# Shaping a minibinder against a Cytophagia nucleotidyltransferase domain

A surface that mixes oily and charged groups poses a problem: a binder must cover the nonpolar patches while replacing the water it strips from the polar ones. This site, on a nucleotidyltransferase domain-containing protein from Cytophagia, sets aromatic rings, leucines and a methionine among acids, bases and backbone groups. All structures and outcomes described here come from computation, not measurement.

Target sequence: MTDVQAIIELAKDKLVAVYHPLAIYLFGSYAWGEPNKYSDLDFMIIVNDEDELERPESYRGYEALFGLKMATDLLINRKSDFIKRSLHRSTLHYKIYKEGIKLYGDI

Starting minibinder, 66 residues: PEMSRAQMRKMLREAERYLAAYERGELSPDSEPDDPRNPARFRFKYGLGVEEARAVVAALRARLAQ

Co-folded model of the target and the binder:
Amino acid sequence: MTDVQAIIELAKDKLVAVYHPLAIYLFGSYAWGEPNKYSDLDFMIIVNDEDELERPESYRGYEALFGLKMATDLLINRKSDFIKRSLHRSTLHYKIYKEGIKLYGDI
Amino acid sequence: PEMSRAQMRKMLREAERYLAAYERGELSPDSEPDDPRNPARFRFKYGLGVEEARAVVAALRARLAQ
């Protein structure tokens, strides 16, 4: 297991604890690109439509990841919103759904 | 828990982009942007405005110079 893979797994576990999500996808350079040592880890977190989310939805995730040895970007979508956007081939959501790495769960 | 150096570098870049967008009059209004690269997202991600962002830049530059 690489150092980056260990960091990804740690981040995933922390995000599961915060959001209790349906699924988490890794996207961006570590999923489909050419990352370098300064590249961020990009996560799409998919939650139940009925979940109550504090605004801004991502803040609790960033707070939980303080101290992580890599910087991250977090997107949080409700399931219905993610699926609706993923139907359109020009969207990031389409690419995440087709080419992202599923780290947790299923939708 | 304390931010890592990687997290500090990213926050510094985000604060700098936010301030630059403010100076150009390009910050969008109230709702959190979906795009993580949108400079206005800094305010929502950290809960900080322009004056706080200036302080963040100064503090993080000092810390990262060590």

Each candidate is built from, and compared with, the best design so far, called the working design.

## 1. M3P + A6P

The binder's Met3, in the N-terminal loop, rests against target Phe66, while Ala6, in helix 1, lies against target Met70. With both changed to proline, predicted affinity is higher, and this candidate becomes the working design.

Both contacts persist, and binder Lys45 gains a salt bridge to target Asp73. Proline offers a nonpolar ring and restricts the backbone, so it may hold this end in a useful shape, though neither substitution can be credited alone.

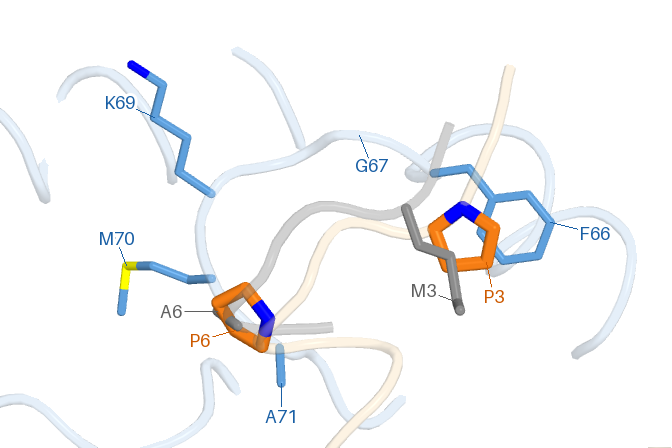
M3P + A6P near target Phe66, Gly67 and Met70, with old side chains in gray, new ones in orange and target residues in blue. Here and below, any dashes link polar atoms that lie close in one sampled model; the text counts only contacts that most of the models share.

## 2. A15G + R37N

Neither binder residue, Ala15 in helix 1 or Arg37 in a loop, makes lasting contact with the target. The candidate performs about the same in silico, so the working design stays. The replacements also remain clear of the target, which probably explains the indifference.

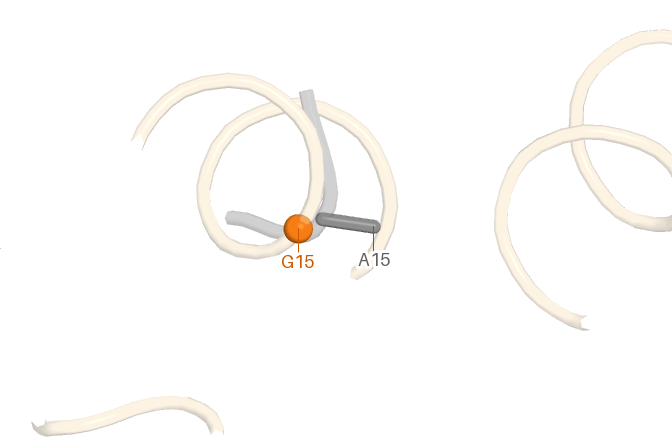
A15G, with no target residue near enough to draw.

## 3. S4Q + P36K + R41Q

Binder Ser4 sits against target Gly67 and hydrogen-bonds to the Leu68 backbone, while loop residue Pro36 grazes target Asp73. In helix 2, binder Arg41 forms a salt bridge with Asp73 and a hydrogen bond to the target's Leu74 backbone.

This candidate is far less likely to bind, by the model, and has no reliable placement. Glutamine cannot replace arginine's charge and may be too long for serine's spot, but the causes cannot be separated.

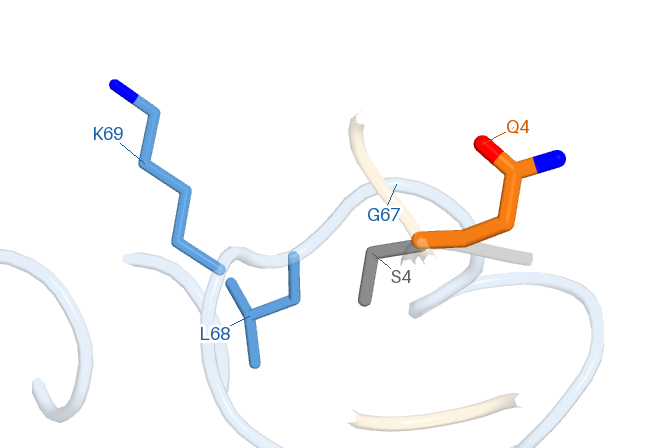
S4Q overlaid on the working design's pose, near target Gly67, Leu68 and Lys69.

## 4. P3L + R41I + K45L

Binder Pro3 contacts target Phe66, and Arg41 holds Asp73 and Leu74. Lys45, also in binder helix 2, pairs with Asp73 and touches Ser58 and Tyr62 through hydrogen bonds and packing.

Predicted affinity is much lower, and no convincing complex forms. Replacing both bases with hydrocarbon side chains plausibly deprives Asp73 of its salt bridges.

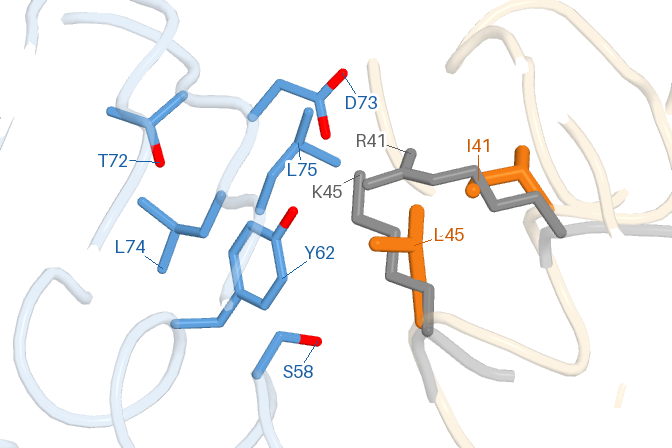
R41I + K45L overlaid on the working design's pose, near target Ser58, Tyr62, Asp73 and Leu74.

## 5. E32A + F44Y + G47A

The binder's loop residue Glu32 pairs with target Arg85. Its Phe44, in helix 2, and Gly47, just beyond, only brush target Pro56.

The candidate underperforms badly in silico, leaving its position uncertain. Alanine cannot keep the salt bridge, and replacing glycine may also strain the turn after helix 2.

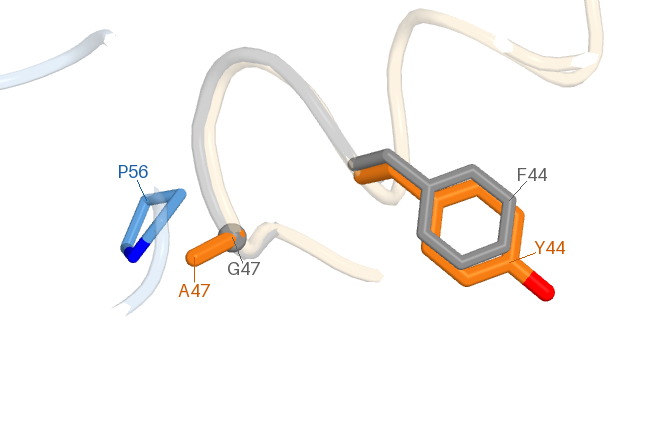
F44Y + G47A overlaid on the working design's pose, beside target Pro56.

## 6. P3S + D34L + Y46W

Binder Pro3 meets target Phe66, and Tyr46 in helix 2 skims Pro56. The binder's loop residue Asp34 pairs with target Arg85, hydrogen-bonds to Asn77 and His93, and nestles against Leu75 and His93.

The candidate is predicted to bind far more weakly, without a dependable pose. Leucine resembles aspartate in shape but offers neither charge nor hydrogen bonding, a likely contributor.

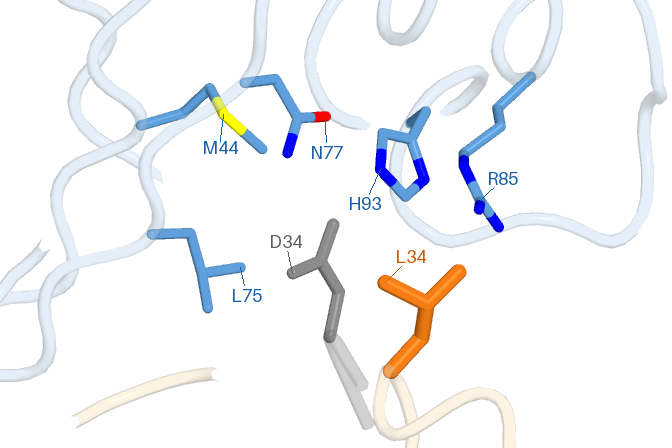
D34L among target Leu75, Asn77, Arg85 and His93.

## 7. R37N + E51D

The binder's Arg37, in a loop, and Glu51, in helix 3, have no persistent target partners. Predicted affinity is essentially unchanged, and the working design is kept. The new residues find no partners either, suggesting that these positions matter little to recognition.

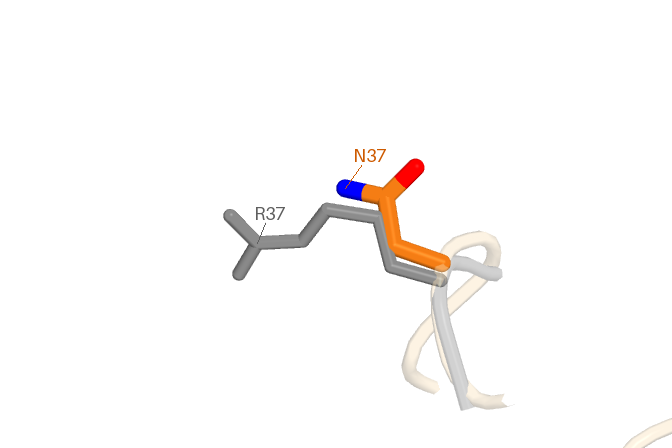
R37N, with no target residue within drawing range.

## 8. P3M + K10H + G47I

In helix 1, binder Lys10 lies against target Asp40, Ala71 and Asp73, forming a salt bridge with Asp40. Binder Pro3 touches Phe66, and Gly47 grazes Pro56.

This candidate is far inferior by the score and cannot be placed with confidence. Histidine, shorter and mostly neutral, probably suits the acidic patch poorly, although the other substitutions also alter backbone preferences.

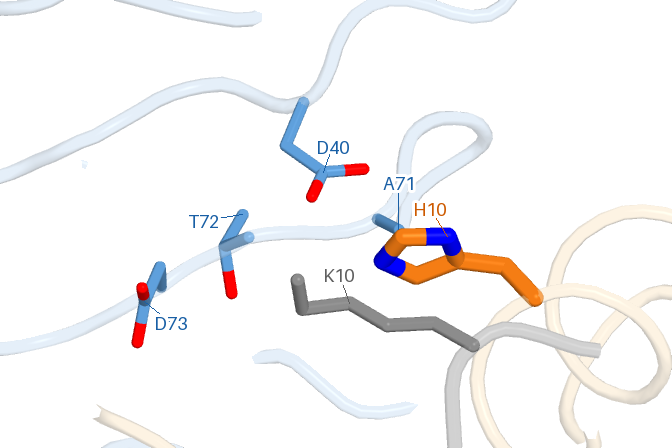
K10H overlaid on the working design's pose, near target Asp40, Ala71 and Asp73.

## 9. E32Q + D34A + Y46E

Binder Glu32 and Asp34 both pair with target Arg85, and Asp34 also engages Leu75, Asn77 and His93. Binder Tyr46 lightly touches Pro56.

The model finds binding much less likely and gives no trustworthy arrangement. Neutralizing both acids that face Arg85 is a plausible cause.

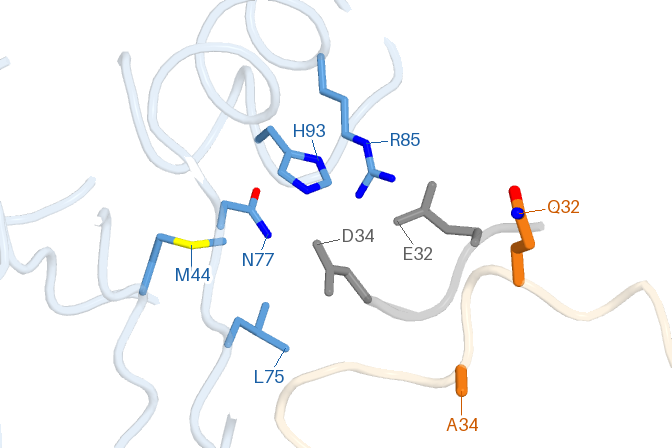
E32Q + D34A overlaid on the working design's pose, near target Asn77, Arg85 and His93.

## 10. P1F + Q7T

The binder's terminal Pro1 skims target Phe66, while Gln7, in helix 1, hydrogen-bonds to the backbone of target Leu65 and Gly67.

Predicted affinity falls steeply, and the pose becomes unclear. Threonine may be too short to bridge those backbone groups, though the added phenylalanine could share the blame.

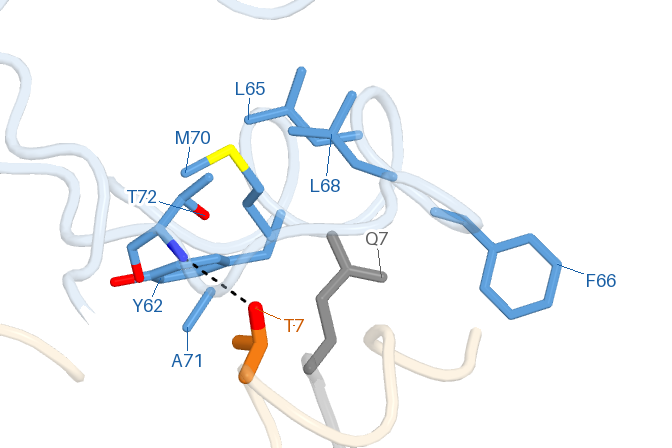
Q7T near target Leu65, Phe66 and Leu68.

## 11. E23D + E32D + N38S

Binder Glu32 pairs with target Arg85, whereas Glu23 in helix 1 and Asn38 in a loop have no regular target contact. The candidate strongly outperforms the working design in silico and takes its place.

Asp32 keeps the salt bridge, and Asp23 and Ser38 remain off the interface. Binder Asp34 loses its contact with target Leu75, and Lys45 its bridge to Asp73. The contacts do not explain the gain; the shorter side chains may settle the binder's loop, but none is tested alone.

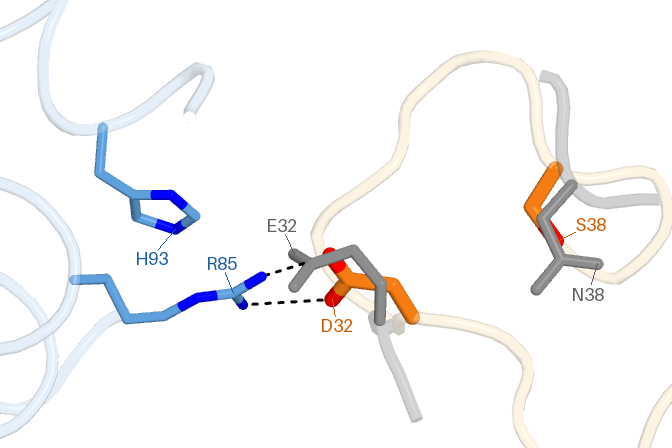
E32D + N38S, with target Arg85 and His93.

## 12. P3M + D23E + F44Y

Binder Pro3 rests on target Phe66, Asp23 has no target partner, and Phe44 brushes Pro56 and Ser58. The candidate proves markedly inferior by the score.

Met3 still meets Phe66, Glu23 stays unengaged, and Tyr44 grazes only Pro56. The Asp34 contact with target Leu75 and the Lys45 bridge to target Asp73 both return, so the contacts give little account of the decline. Losing proline's rigidity is one possibility.

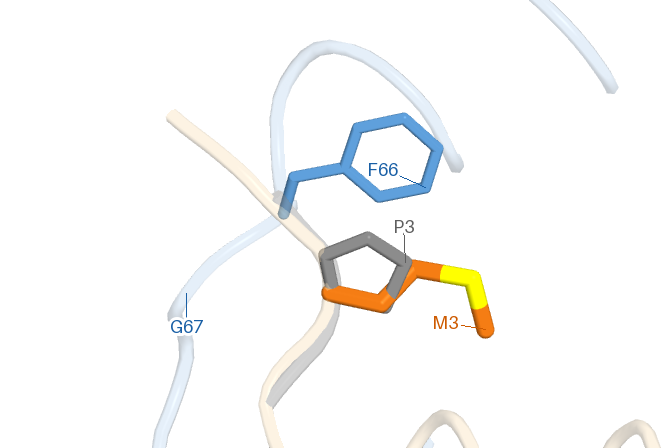
P3M beside target Phe66 and Gly67.

## 13. K10N + D32N

Binder Lys10 pairs with target Asp40 while touching Ala71 and Asp73, and binder Asp32 pairs with Arg85. The candidate is predicted to bind much more weakly.

Asn10 retains only Ala71, Asn32 disengages, and binder Asp34 also loses its bridge to Arg85. Binder Pro6 and Gln7 gain contacts with target Lys69 and Leu68, respectively, but these apparently cannot offset the missing charge pairs.

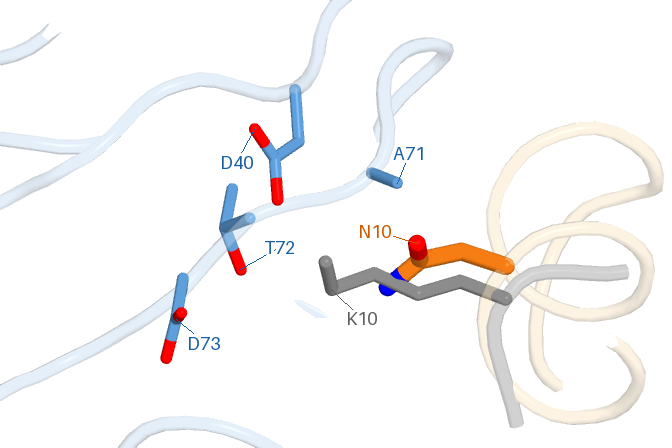
K10N near target Asp40, Ala71 and Asp73.

## 14. R41I + F44I

Binder Arg41 grips target Asp73 and the Leu74 backbone, while Phe44 skims Pro56 and Ser58. This candidate underperforms in silico.

Ile44 keeps those light contacts, but Ile41 has no steady partner, and binder Pro36 leaves target Leu92. Binder Lys10 gains a bridge to Asp73, perhaps partly compensating for the missing arginine.

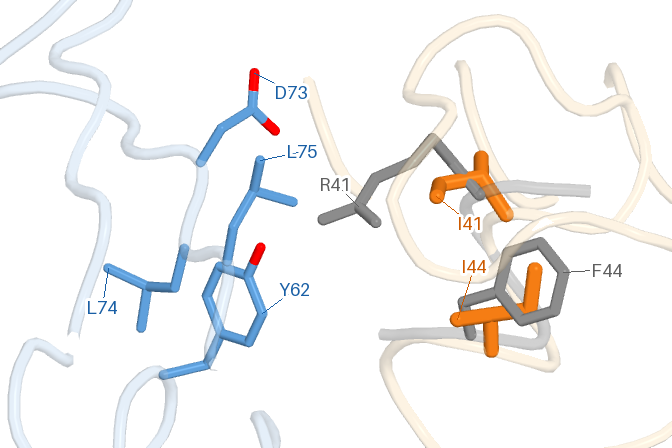
R41I + F44I near target Tyr62, Asp73, Leu74 and Leu75.

## 15. P3A + R41E

Binder Pro3 lies on target Phe66, and Arg41 engages Asp73 and Leu74. Predicted affinity is far lower, with no credible pose. Glutamate would put a negative charge beside Asp73, probably turning attraction into repulsion, while alanine frees the N-terminal backbone.

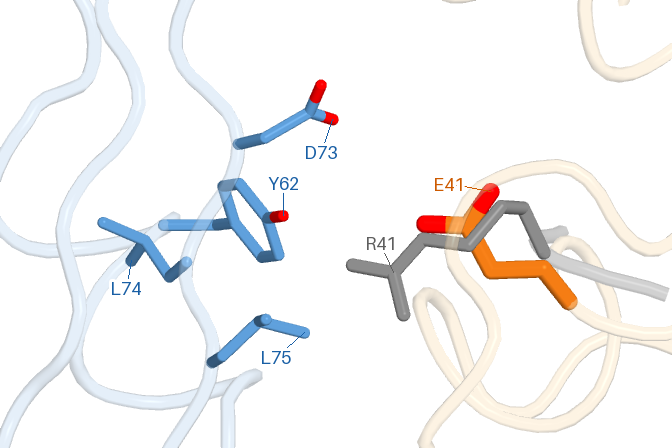
R41E near target Tyr62, Asp73 and Leu74.

## 16. P6L + K45R + Y46L

Binder Pro6 contacts target Met70. Binder Lys45 lies against Tyr62 and makes a backbone hydrogen bond with Ser58, while Tyr46 grazes Pro56 and Tyr59.

The candidate is much less likely to bind, by the model, and its placement is unresolved. Bulkier residues at positions 6 and 45 may disturb the fit, but no single cause is evident.

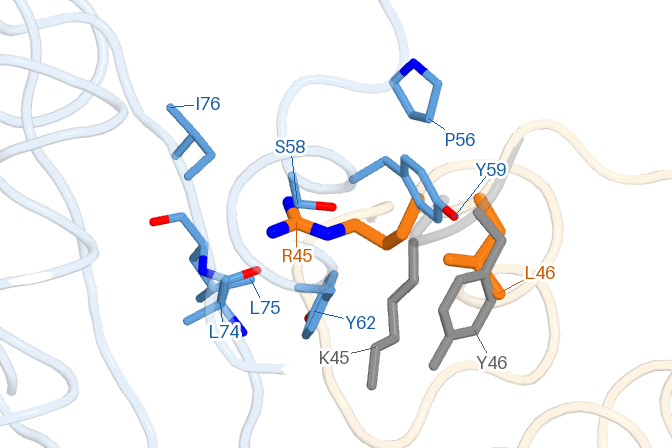
K45R + Y46L overlaid on the working design's pose, near target Pro56, Ser58, Tyr59 and Tyr62.

## 17. P1Q + K45R

Binder Pro1 brushes target Phe66, and Lys45 meets Ser58 and Tyr62. The result is inferior by the score.

Gln1 still brushes Phe66. Arg45 keeps lysine's contacts, adding a salt bridge to target Asp73 and a hydrogen bond to the Thr72 backbone. However, binder Glu2 loses its backbone hydrogen bond with target Gly67, so disruption at the N-terminus may outweigh the additions.

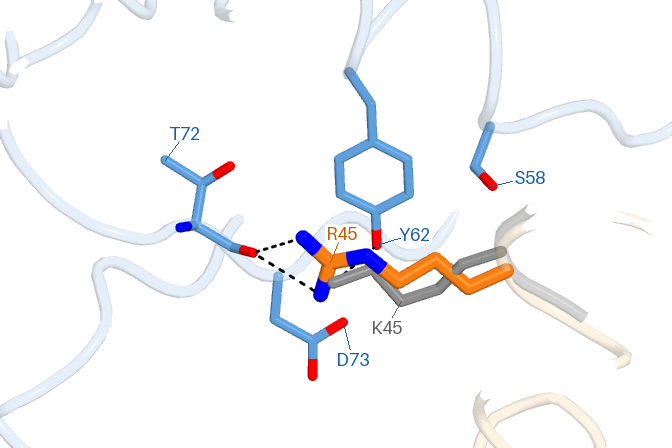
K45R among target Ser58, Tyr62, Thr72 and Asp73.

## 18. P3A + Q7K

Binder Pro3 and Gln7 both touch target Phe66, and Gln7 hydrogen-bonds to the Leu65 and Gly67 backbone. The candidate is predicted to bind far more weakly and finds no reliable orientation. Lysine lacks the amide's ability to both donate and accept hydrogen bonds, and losing proline may compound the problem.

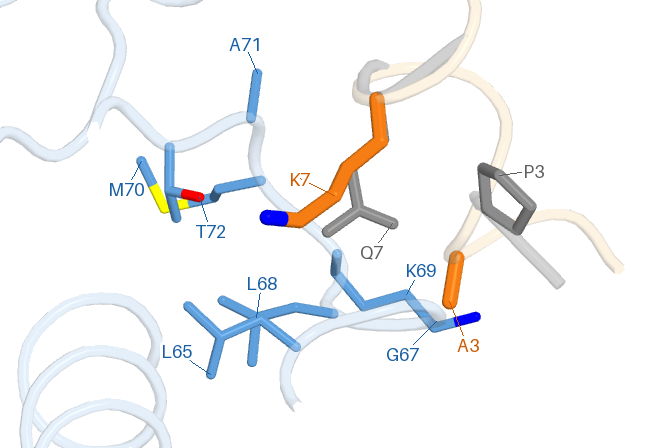
P3A + Q7K overlaid on the working design's pose, near target Leu65, Gly67 and Leu68.

## What the predictions favor

The overall best is candidate 11, carrying M3P + A6P + E23D + E32D + N38S. It far outperforms the start in silico, and its interface is modelled with confidence.

Final sequence: PEPSRPQMRKMLREAERYLAAYDRGELSPDSDPDDPRSPARFRFKYGLGVEEARAVVAALRARLAQ

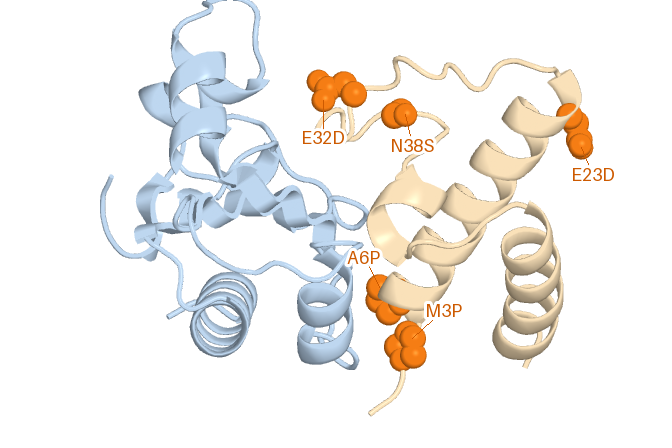
The final complex, with the target in pale blue, the binder in pale orange and side chains that differ from the start as orange spheres.

Because substitutions come in groups, preferences at single positions remain inferences. Along the target's Leu65 to Met70 stretch, the predictions favor compact, rigid packing from binder Pro3 and Pro6, with Glu2's backbone, Ser4's small polar side chain and Gln7's amide securing the target backbone.

Elsewhere they favor matched charges. Binder Lys10 pairs with target Asp40, and Arg41 with Asp73 and the Leu74 backbone. The acids Asp32 and Asp34 face target Arg85, with Asp34 also holding Asn77 and His93. Binder Pro36 against Leu92 and Lys45 against Ser58 and Tyr62 complete the interface.

Binder positions 15, 37 and 51 tolerate the changes tried. The predictions argue against neutralizing or reversing the paired charges, replacing the N-terminal prolines or Gln7, and assuming that an extra contact makes a better design.